# Redesigning a minibinder for a DM13 domain-containing protein

The target was a DM13 domain-containing protein from Tylenchomorpha, possibly a single domain of it.

Target sequence: MLQSGPIKVLDTKTIEVTEFTFLSDNLPAWFMVGKEIMPNAKGHIVPIFDKINKSFNCDSLREYHNETVTLRLPDPFDIKDVFWFAIFSIPRNIPLSHIYLPYNDMQLPPDLVNLQTPQCIWRRNIA

Starting binder sequence: SNSLHFGSGSEADKQLLAKKAYRRIKKDYPGVPLDTYETLRPVLKKEGVDEENIKLVWDYKKKN

A model of the two together, with the target as the first chain:
Amino acid sequence: MLQSGPIKVLDTKTIEVTEFTFLSDNLPAWFMVGKEIMPNAKGHIVPIFDKINKSFNCDSLREYHNETVTLRLPDPFDIKDVFWFAIFSIPRNIPLSHIYLPYNDMQLPPDLVNLQTPQCIWRRNIA
Amino acid sequence: SNSLHFGSGSEADKQLLAKKAYRRIKKDYPGVPLDTYETLRPVLKKEGVDEENIKLVWDYKKKN
């Protein structure tokens, strides 16, 4: 099962996914964004932001049960630089769910958190 | 409401894709004819758009 409530773009760097439920049955997946018209493995992992510890998690998604998740786009990207936002399984090379961001039609607050956000790297297994 | 969320293939998401995709190829392929399905389709295929979404872009272009 994969679903969410409203996805909120809080500023040029921050996405909040409300009421997120993800039951992967051991399928590895990540939040991802990309500049291509369709979701694909050339996209960029979006780390989960822990507001309490001011830390980022690049690991594949755990199971979620109606939880709100805060994300920050990896440097140097912001919301205006990306076309799609998805839950994507890199090893399976498939999007599990995706949306398109209306960057031209949005008024967005500037990023006041001003934390450097890591680029998450997934290492491909070579068969 | 018509908010964005995962787990839904809403009509609003399809319309947003079609609009954004058409505007993107107009910008990235200046001077390339895009006025027929036969001229539009190869450009979208090059960008990785599947046939179902190519039809959505074409329908958007016809209306706009």

All structures and binding effects here are model predictions, and experiments might show something different.

## Step 1: Leu17Tyr and Arg24His

Both swaps fell in the binder's first helix. Leu17 had rested against target Phe83 and Tyr100, while Arg24 had touched target Ile37 and hydrogen-bonded to the backbone of Lys35.

The model judged this variant less likely to bind, so the starting design remained the incumbent, the best so far. No reliable pose emerged. Histidine may have been too short to replace arginine's hydrogen bond, but either swap could have been responsible.

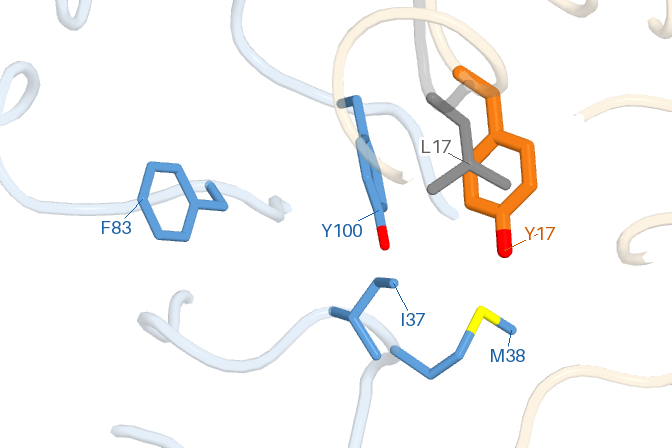
Leu17Tyr near target Ile37, Met38, Phe83 and Tyr100, with the old side chain gray, the new one orange and target residues blue. Each close-up shows one of several predicted models, with close polar atoms joined by dashes; a bond that most other predictions lack is treated as absent in the text.

## Step 2: Leu4Glu and Phe6Tyr

In the binder's N-terminal loop, Leu4 had touched target Ile99 and Pro102 and paired its backbone with Ile7. Phe6 had nestled among target strand residues including Leu2, Ile7, Phe85 and Ile87.

Binding became less likely in the model, which could not place the variant with confidence. Both swaps brought polar groups to largely hydrophobic surroundings, where shedding water was probably costly.

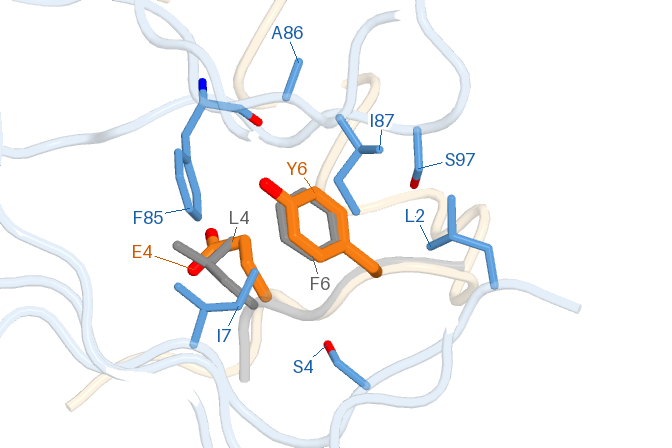
Leu4Glu and Phe6Tyr with target Leu2, Ser4, Ile7, Phe85 and Ile87.

## Step 3: Leu16Trp

Binder Leu16, in the first helix, had leaned on target Tyr100 and Pro102.

With tryptophan there, the design was far more likely to bind, by the model, and became the incumbent. Trp16 touched only Tyr100, but binder Leu17 gained target His98 and Ile99, and binder Lys20 traded target Phe83 for Tyr100. The large ring may have helped by reseating the helix, although the contacts did not explain so large a gain.

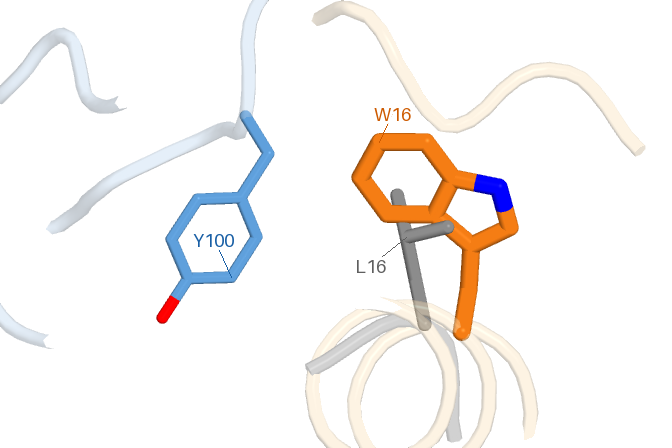
Leu16Trp beside target Tyr100, with the old binder laid onto the new pose.

## Step 4: His5Tyr and Phe6Leu

Binder His5 had only grazed target Ser4, Gly5, Ile7 and Ile99. Its neighbor Phe6 had packed extensively between the target's strands and hydrogen-bonded to Ser4.

The predicted chance of binding fell sharply, and both swaps were dropped. Without a trustworthy pose, an awkward fit for tyrosine could not be separated from poorer filling by leucine.

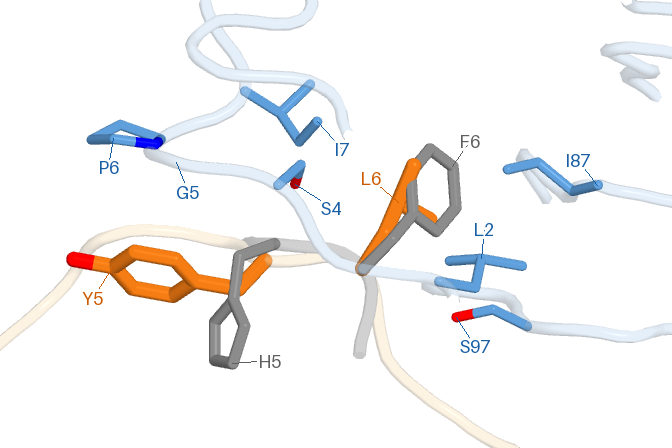
His5Tyr and Phe6Leu near target Ser4, Gly5, Pro6, Ile7 and Ile87.

## Step 5: Asp13Gln and Leu17Phe

Along the binder's first helix, Asp13 had made no lasting contact, and Leu17 had lain against target His98, Ile99 and Tyr100.

The pair was more likely to bind, according to the model, and joined Trp16 in the incumbent. Gln13 touched target Ile99 and hydrogen-bonded to the backbone of Tyr100. Phe17 spanned target Ile37, Met38, Phe83 and Tyr100, while Trp16 loosened from Tyr100. A longer, neutral hydrogen-bonding side chain and a broader hydrophobic one both plausibly suited this surface.

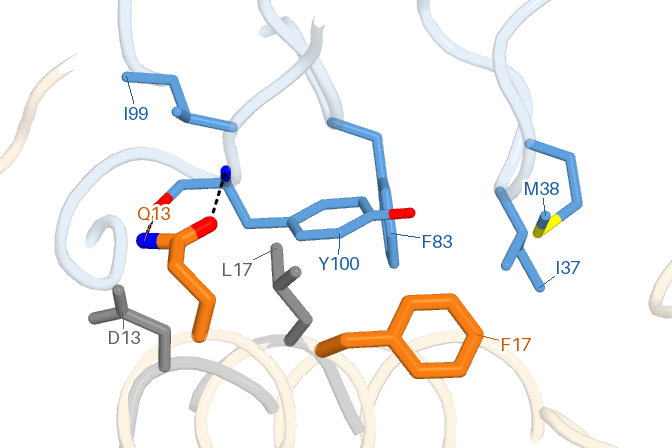
Asp13Gln and Leu17Phe with target Ile37, Met38, Phe83, Ile99 and Tyr100, the old binder laid onto the new pose.

## Step 6: His5Tyr and Glu47Arg

Binder His5 had sat against target Gly5, and Glu47, in the binder's second helix, against target Ile37.

This variant came out far less likely to bind in the model. Both contacts survived, and Arg47 added a salt bridge to target Glu36. However, binder Phe6 lost target Ile99 and binder Arg24 lost target Phe83. Tyr5, shared with step 4, was a suspect, though these small shifts hardly accounted for the drop.

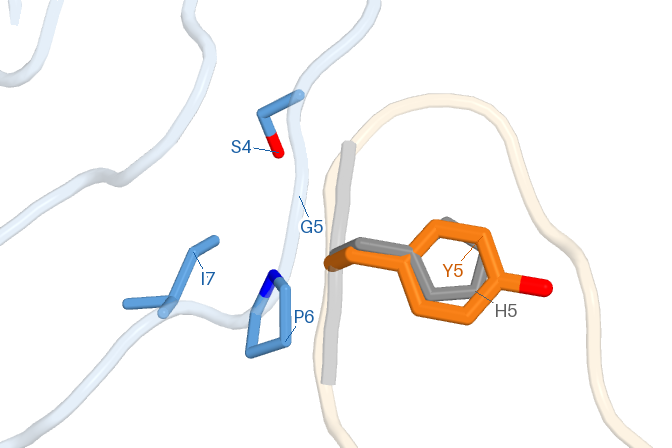
His5Tyr beside target Ser4, Gly5, Pro6 and Ile7.

## Step 7: Phe6Leu and Gly7Asp

Binder Phe6 had occupied its hydrophobic pocket, and the backbone of Gly7 had hydrogen-bonded to target Ser97.

The model rated the result less likely to bind. Leu6 retained only target Ile7 and Ile87, Asp7 merely brushed Ile99, and the hydrogen bonds to Ser4 and Ser97 disappeared. Replacing flexible glycine with a charged residue may have distorted the loop, though leucine could have contributed.

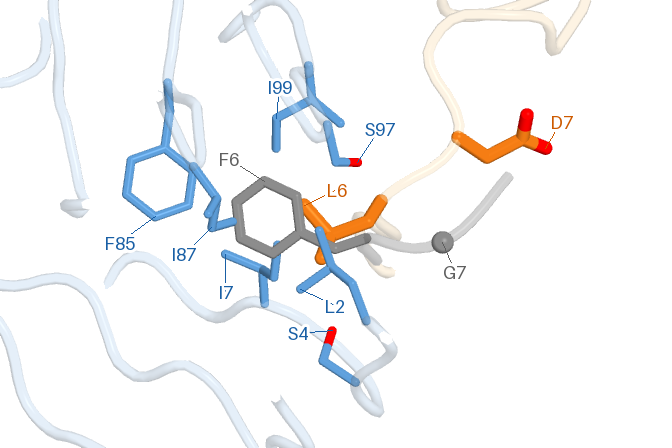
Phe6Leu and Gly7Asp near target Ser4, Ile7, Ile87, Ser97 and Ile99.

## Step 8: Leu4Tyr and Phe17Asp

Binder Leu4 had contacted target Ile99 and Pro102, while Phe17 had covered the patch formed by target Ile37, Met38, Phe83 and Tyr100.

Predicted binding became much less likely. Tyr4 kept the backbone bond to target Ile7 but lost Pro102. Asp17 reached only Tyr100, and binder Gln13 lost its contacts. A short, charged side chain was probably a poor cover for that greasy patch, although Tyr4 was never tested alone.

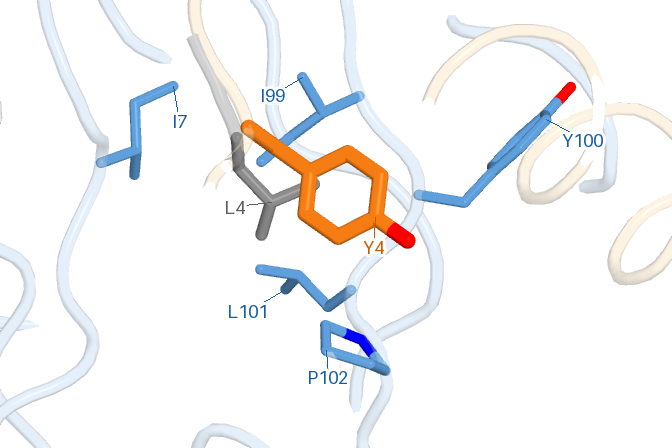
Leu4Tyr with target Ile7, Ile99, Tyr100, Leu101 and Pro102.

## Step 9: Glu47Arg

This swap was now made alone, at the binder position that had touched target Ile37.

By the model, the variant was about as likely to bind as the incumbent, which stayed. Arg47 kept Ile37 and again formed a salt bridge with target Glu36, perhaps earning little because water competes for surface charges. This pointed to Tyr5 as the likelier cause of the drop in step 6.

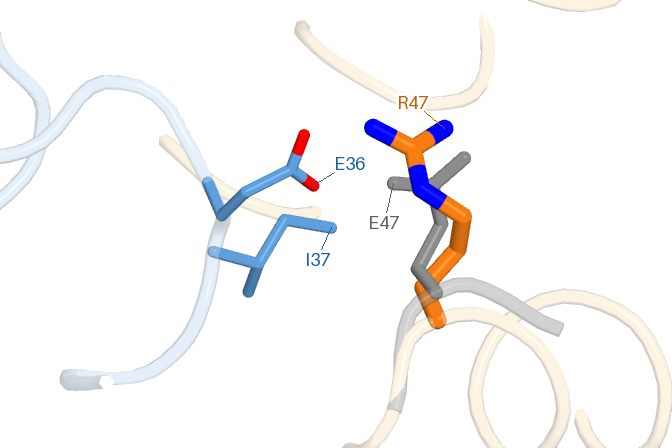
Glu47Arg beside target Glu36 and Ile37.

## Step 10: Arg23Tyr and Val49Leu

Arg23, in the binder's first helix, had formed a salt bridge with target Asp105. Val49, in a binder loop, had packed against target Ile37 and Met38.

The model found the variant far less likely to bind. Tyr23 had no stable partner, and Leu49 held only Met38. The lost charge pair or leucine's different shape could have been at fault.

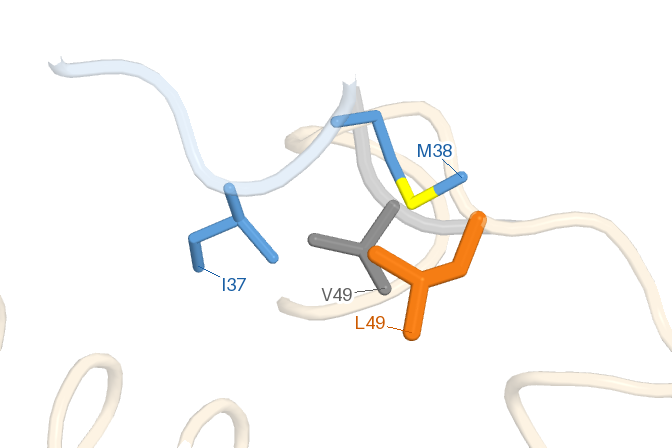
Val49Leu next to target Ile37 and Met38.

## Step 11: Phe17Leu

This swap restored the binder's original residue where Phe17 had bridged target Ile37, Met38, Phe83 and Tyr100.

The modelled likelihood of binding dropped steeply. Leu17 only skimmed Ile37, Met38 and Phe83. As a lone swap, it showed that Phe17 mattered in this design, probably because leucine, though hydrophobic, could not span the patch.

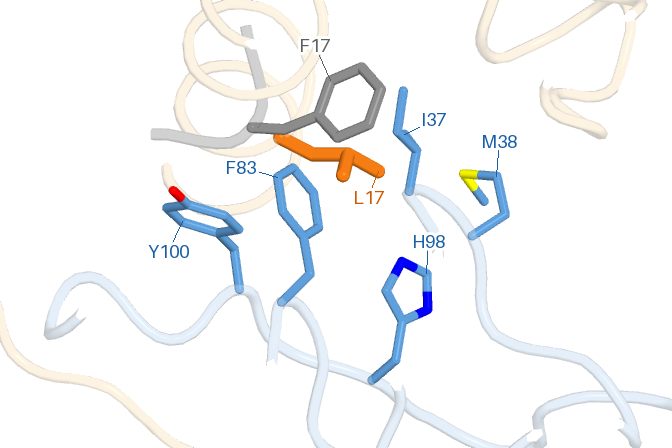
Phe17Leu with target Ile37, Met38, Phe83, His98 and Tyr100.

## Step 12: Glu47Tyr

Binder Glu47 had rested on target Ile37, close to Glu36.

Tyrosine left the design less likely to bind, by the model. Tyr47 still touched Ile37, binder Ala21 gained that same contact, and binder Lys20 gained target Leu101, but binder Arg24 lost target Phe83. The rigid ring may have disturbed nearby packing, though the contacts gave no clear cause.

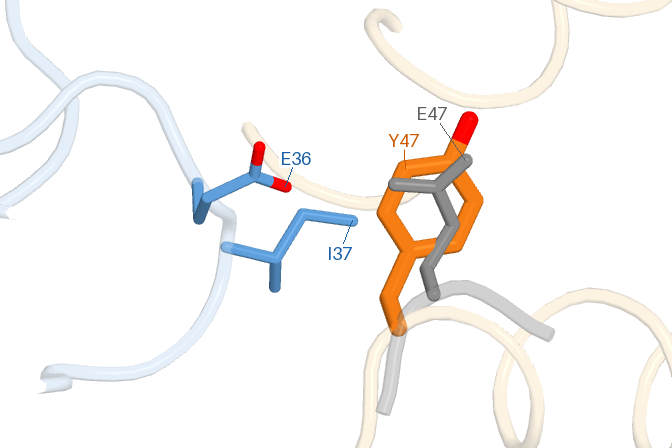
Glu47Tyr beside target Glu36 and Ile37.

## Step 13: Leu4Ile and Trp16Ile

Binder Leu4 had lain on target Ile99 and Pro102, whereas Trp16 was by now scarcely reaching target Tyr100.

The model considered this pair more likely to bind, and both swaps entered the incumbent. Ile4 kept leucine's contacts and added target Leu101. Ile16 packed against target Tyr100 and Pro102, and binder Lys19 gained a salt bridge with target Asp105. Isoleucine favors extended backbones, which may have suited position 4, and a compact residue at 16 may have fitted better once Gln13 and Phe17 were present. Neither swap could be credited alone.

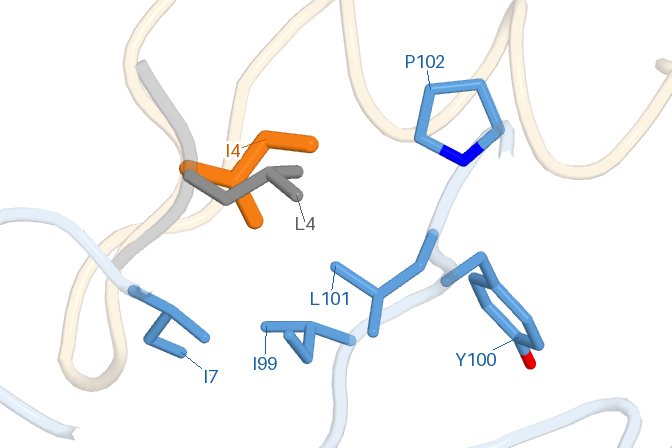
Leu4Ile with target Ile7, Ile99, Tyr100, Leu101 and Pro102.

## Step 14: Phe6Leu and Asp35Ser

Binder Phe6 had remained in its pocket, while Asp35, in a binder loop, had no persistent target contact.

The predicted chance of binding was essentially unchanged, and the incumbent stood. Ser35 also stayed clear of the target. Leu6 touched target Ser4, Ile7, Phe20, Phe85 and Ile87 and preserved the hydrogen bonds to Ser4. Leucine thus seemed adequate here, suggesting that its partner swaps, or the older background, had caused the losses in steps 4 and 7.

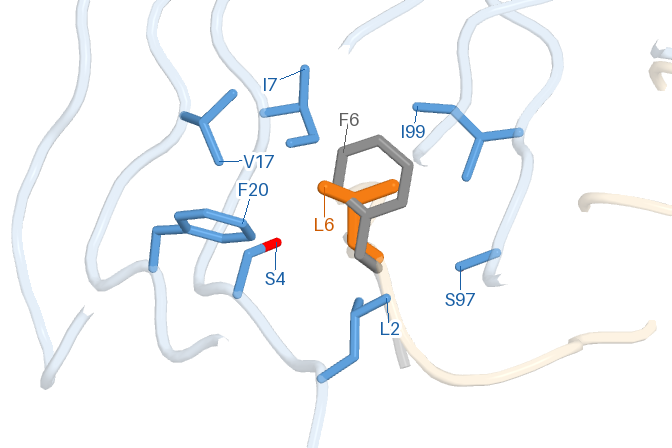
Phe6Leu among target Leu2, Ser4, Ile7, Val17 and Phe20.

## Step 15: Gly7Ala and Arg23Tyr

Binder Gly7 had been in faint contact with target Leu2, Gln3 and Ser97, and Arg23 had paired with target Asp105.

The variant was neither more nor less likely to bind in the model and was not kept. Ala7 touched Gln3, and its backbone hydrogen-bonded to Ser97. Binder Phe6 lost its backbone pairing with target Ser4, and both salt bridges to Asp105 vanished. Unless Ala7 had compensated, those bridges seemed dispensable, making Leu49 the stronger suspect in step 10.

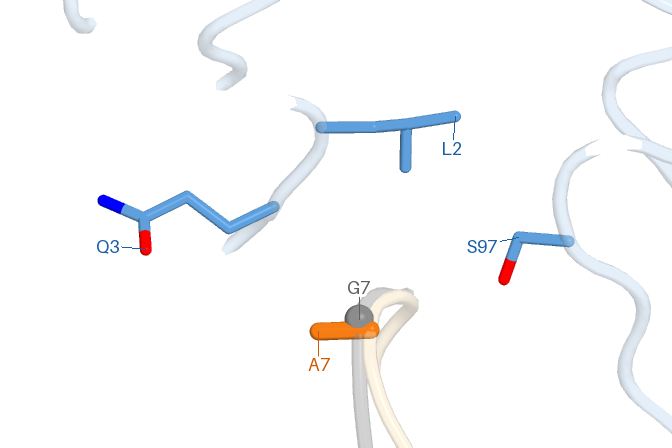
Gly7Ala near target Leu2, Gln3 and Ser97.

## Step 16: Arg23Asp and Glu47Ser

Binder Arg23 had offered a positive charge to target Asp105, and Glu47 had touched target Ile37.

The model saw about the same likelihood of binding, leaving the incumbent in place. Asp23 put a like charge near Asp105, and Ser47 hardly reached Ile37. Tolerance of even a charge reversal suggested that these were peripheral contacts, screened by water.

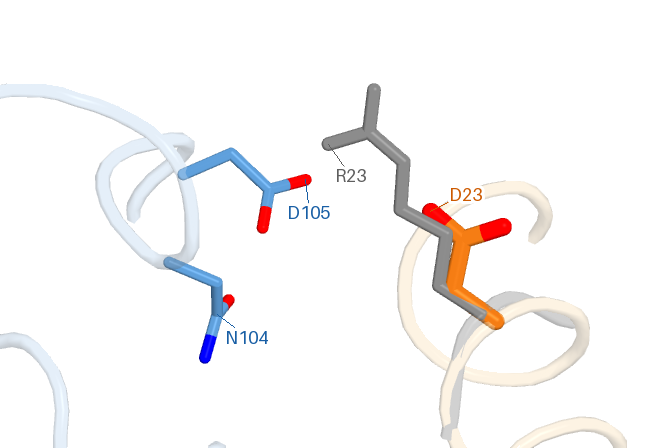
Arg23Asp beside target Asn104 and Asp105.

## Step 17: Phe6Tyr and Phe17Tyr

Each swap added a hydroxyl to a binder ring, one packed between the target's strands and the other against target Ile37, Met38, Phe83 and Tyr100.

Together they made binding far less likely, by the model. Tyr17 kept its neighbors, but Tyr6 held only target Ile7, Phe85 and Ile87 and lost the hydrogen bonds to Ser4. The pocket probably accommodated a hydroxyl poorly, consistent with step 2, though Tyr17 had also featured in the setback of step 1.

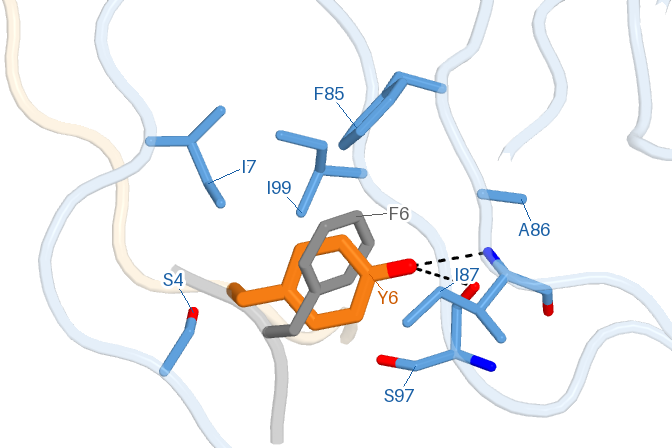
Phe6Tyr with target Ser4, Ile7, Phe85, Ile87 and Ile99.

## Step 18: Gln13Leu and Arg24Tyr

Binder Gln13 and Arg24 had hydrogen-bonded to the target backbone, at Tyr100 and Lys35 respectively.

The model put this variant's chance of binding far below the incumbent's. Leu13 still touched target Ile99, and Tyr24 still touched Ile37 and Phe83, but both hydrogen bonds were gone. Packing apparently could not replace them, although their separate importance remained unknown.

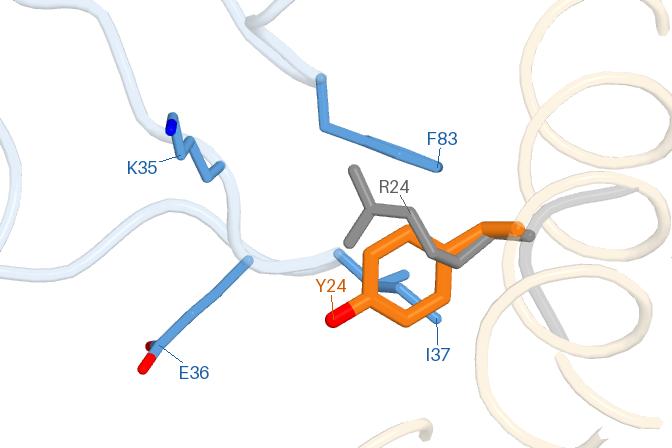
Arg24Tyr with target Lys35, Glu36, Ile37 and Phe83.

## The final design

The best design came from step 13 and differed from the start by Leu4Ile, Asp13Gln, Leu16Ile and Leu17Phe. By the model, it was far more likely to bind than the starting design, and its interface was predicted with confidence.

Final binder sequence: SNSIHFGSGSEAQKQIFAKKAYRRIKKDYPGVPLDTYETLRPVLKKEGVDEENIKLVWDYKKKN

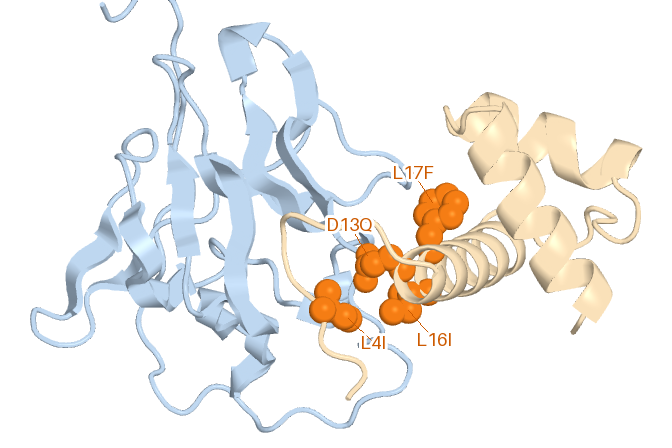
The final complex, with the target pale blue, the binder pale orange and side chains that differ from the start as orange spheres.

## What this target wants from a binder

The predictions favored hydrophobic anchors supported by hydrogen bonds to the target backbone. In the binder's N-terminal loop, that meant isoleucine at 4, against target Ile99, Leu101 and Pro102, and phenylalanine or leucine at 6, near Ile7, Phe85 and Ile87. Position 7 suited glycine or alanine.

On the binder's first helix, the clearest preference was phenylalanine at 17, across target Ile37, Met38, Phe83 and Tyr100. The best design combined it with isoleucine at 16, glutamine at 13 and arginine at 24, the last two reaching the target backbone. Valine at binder position 49 also seemed worth keeping.

The predictions disfavored leucine at 17 and tyrosine at 47 directly. Evidence from paired swaps also argued against tyrosine at 5, 6 or 17, acidic residues at 4, 7 or 17, and leucine at 49. Salt bridges to target Glu36 and Asp105 offered little predicted benefit.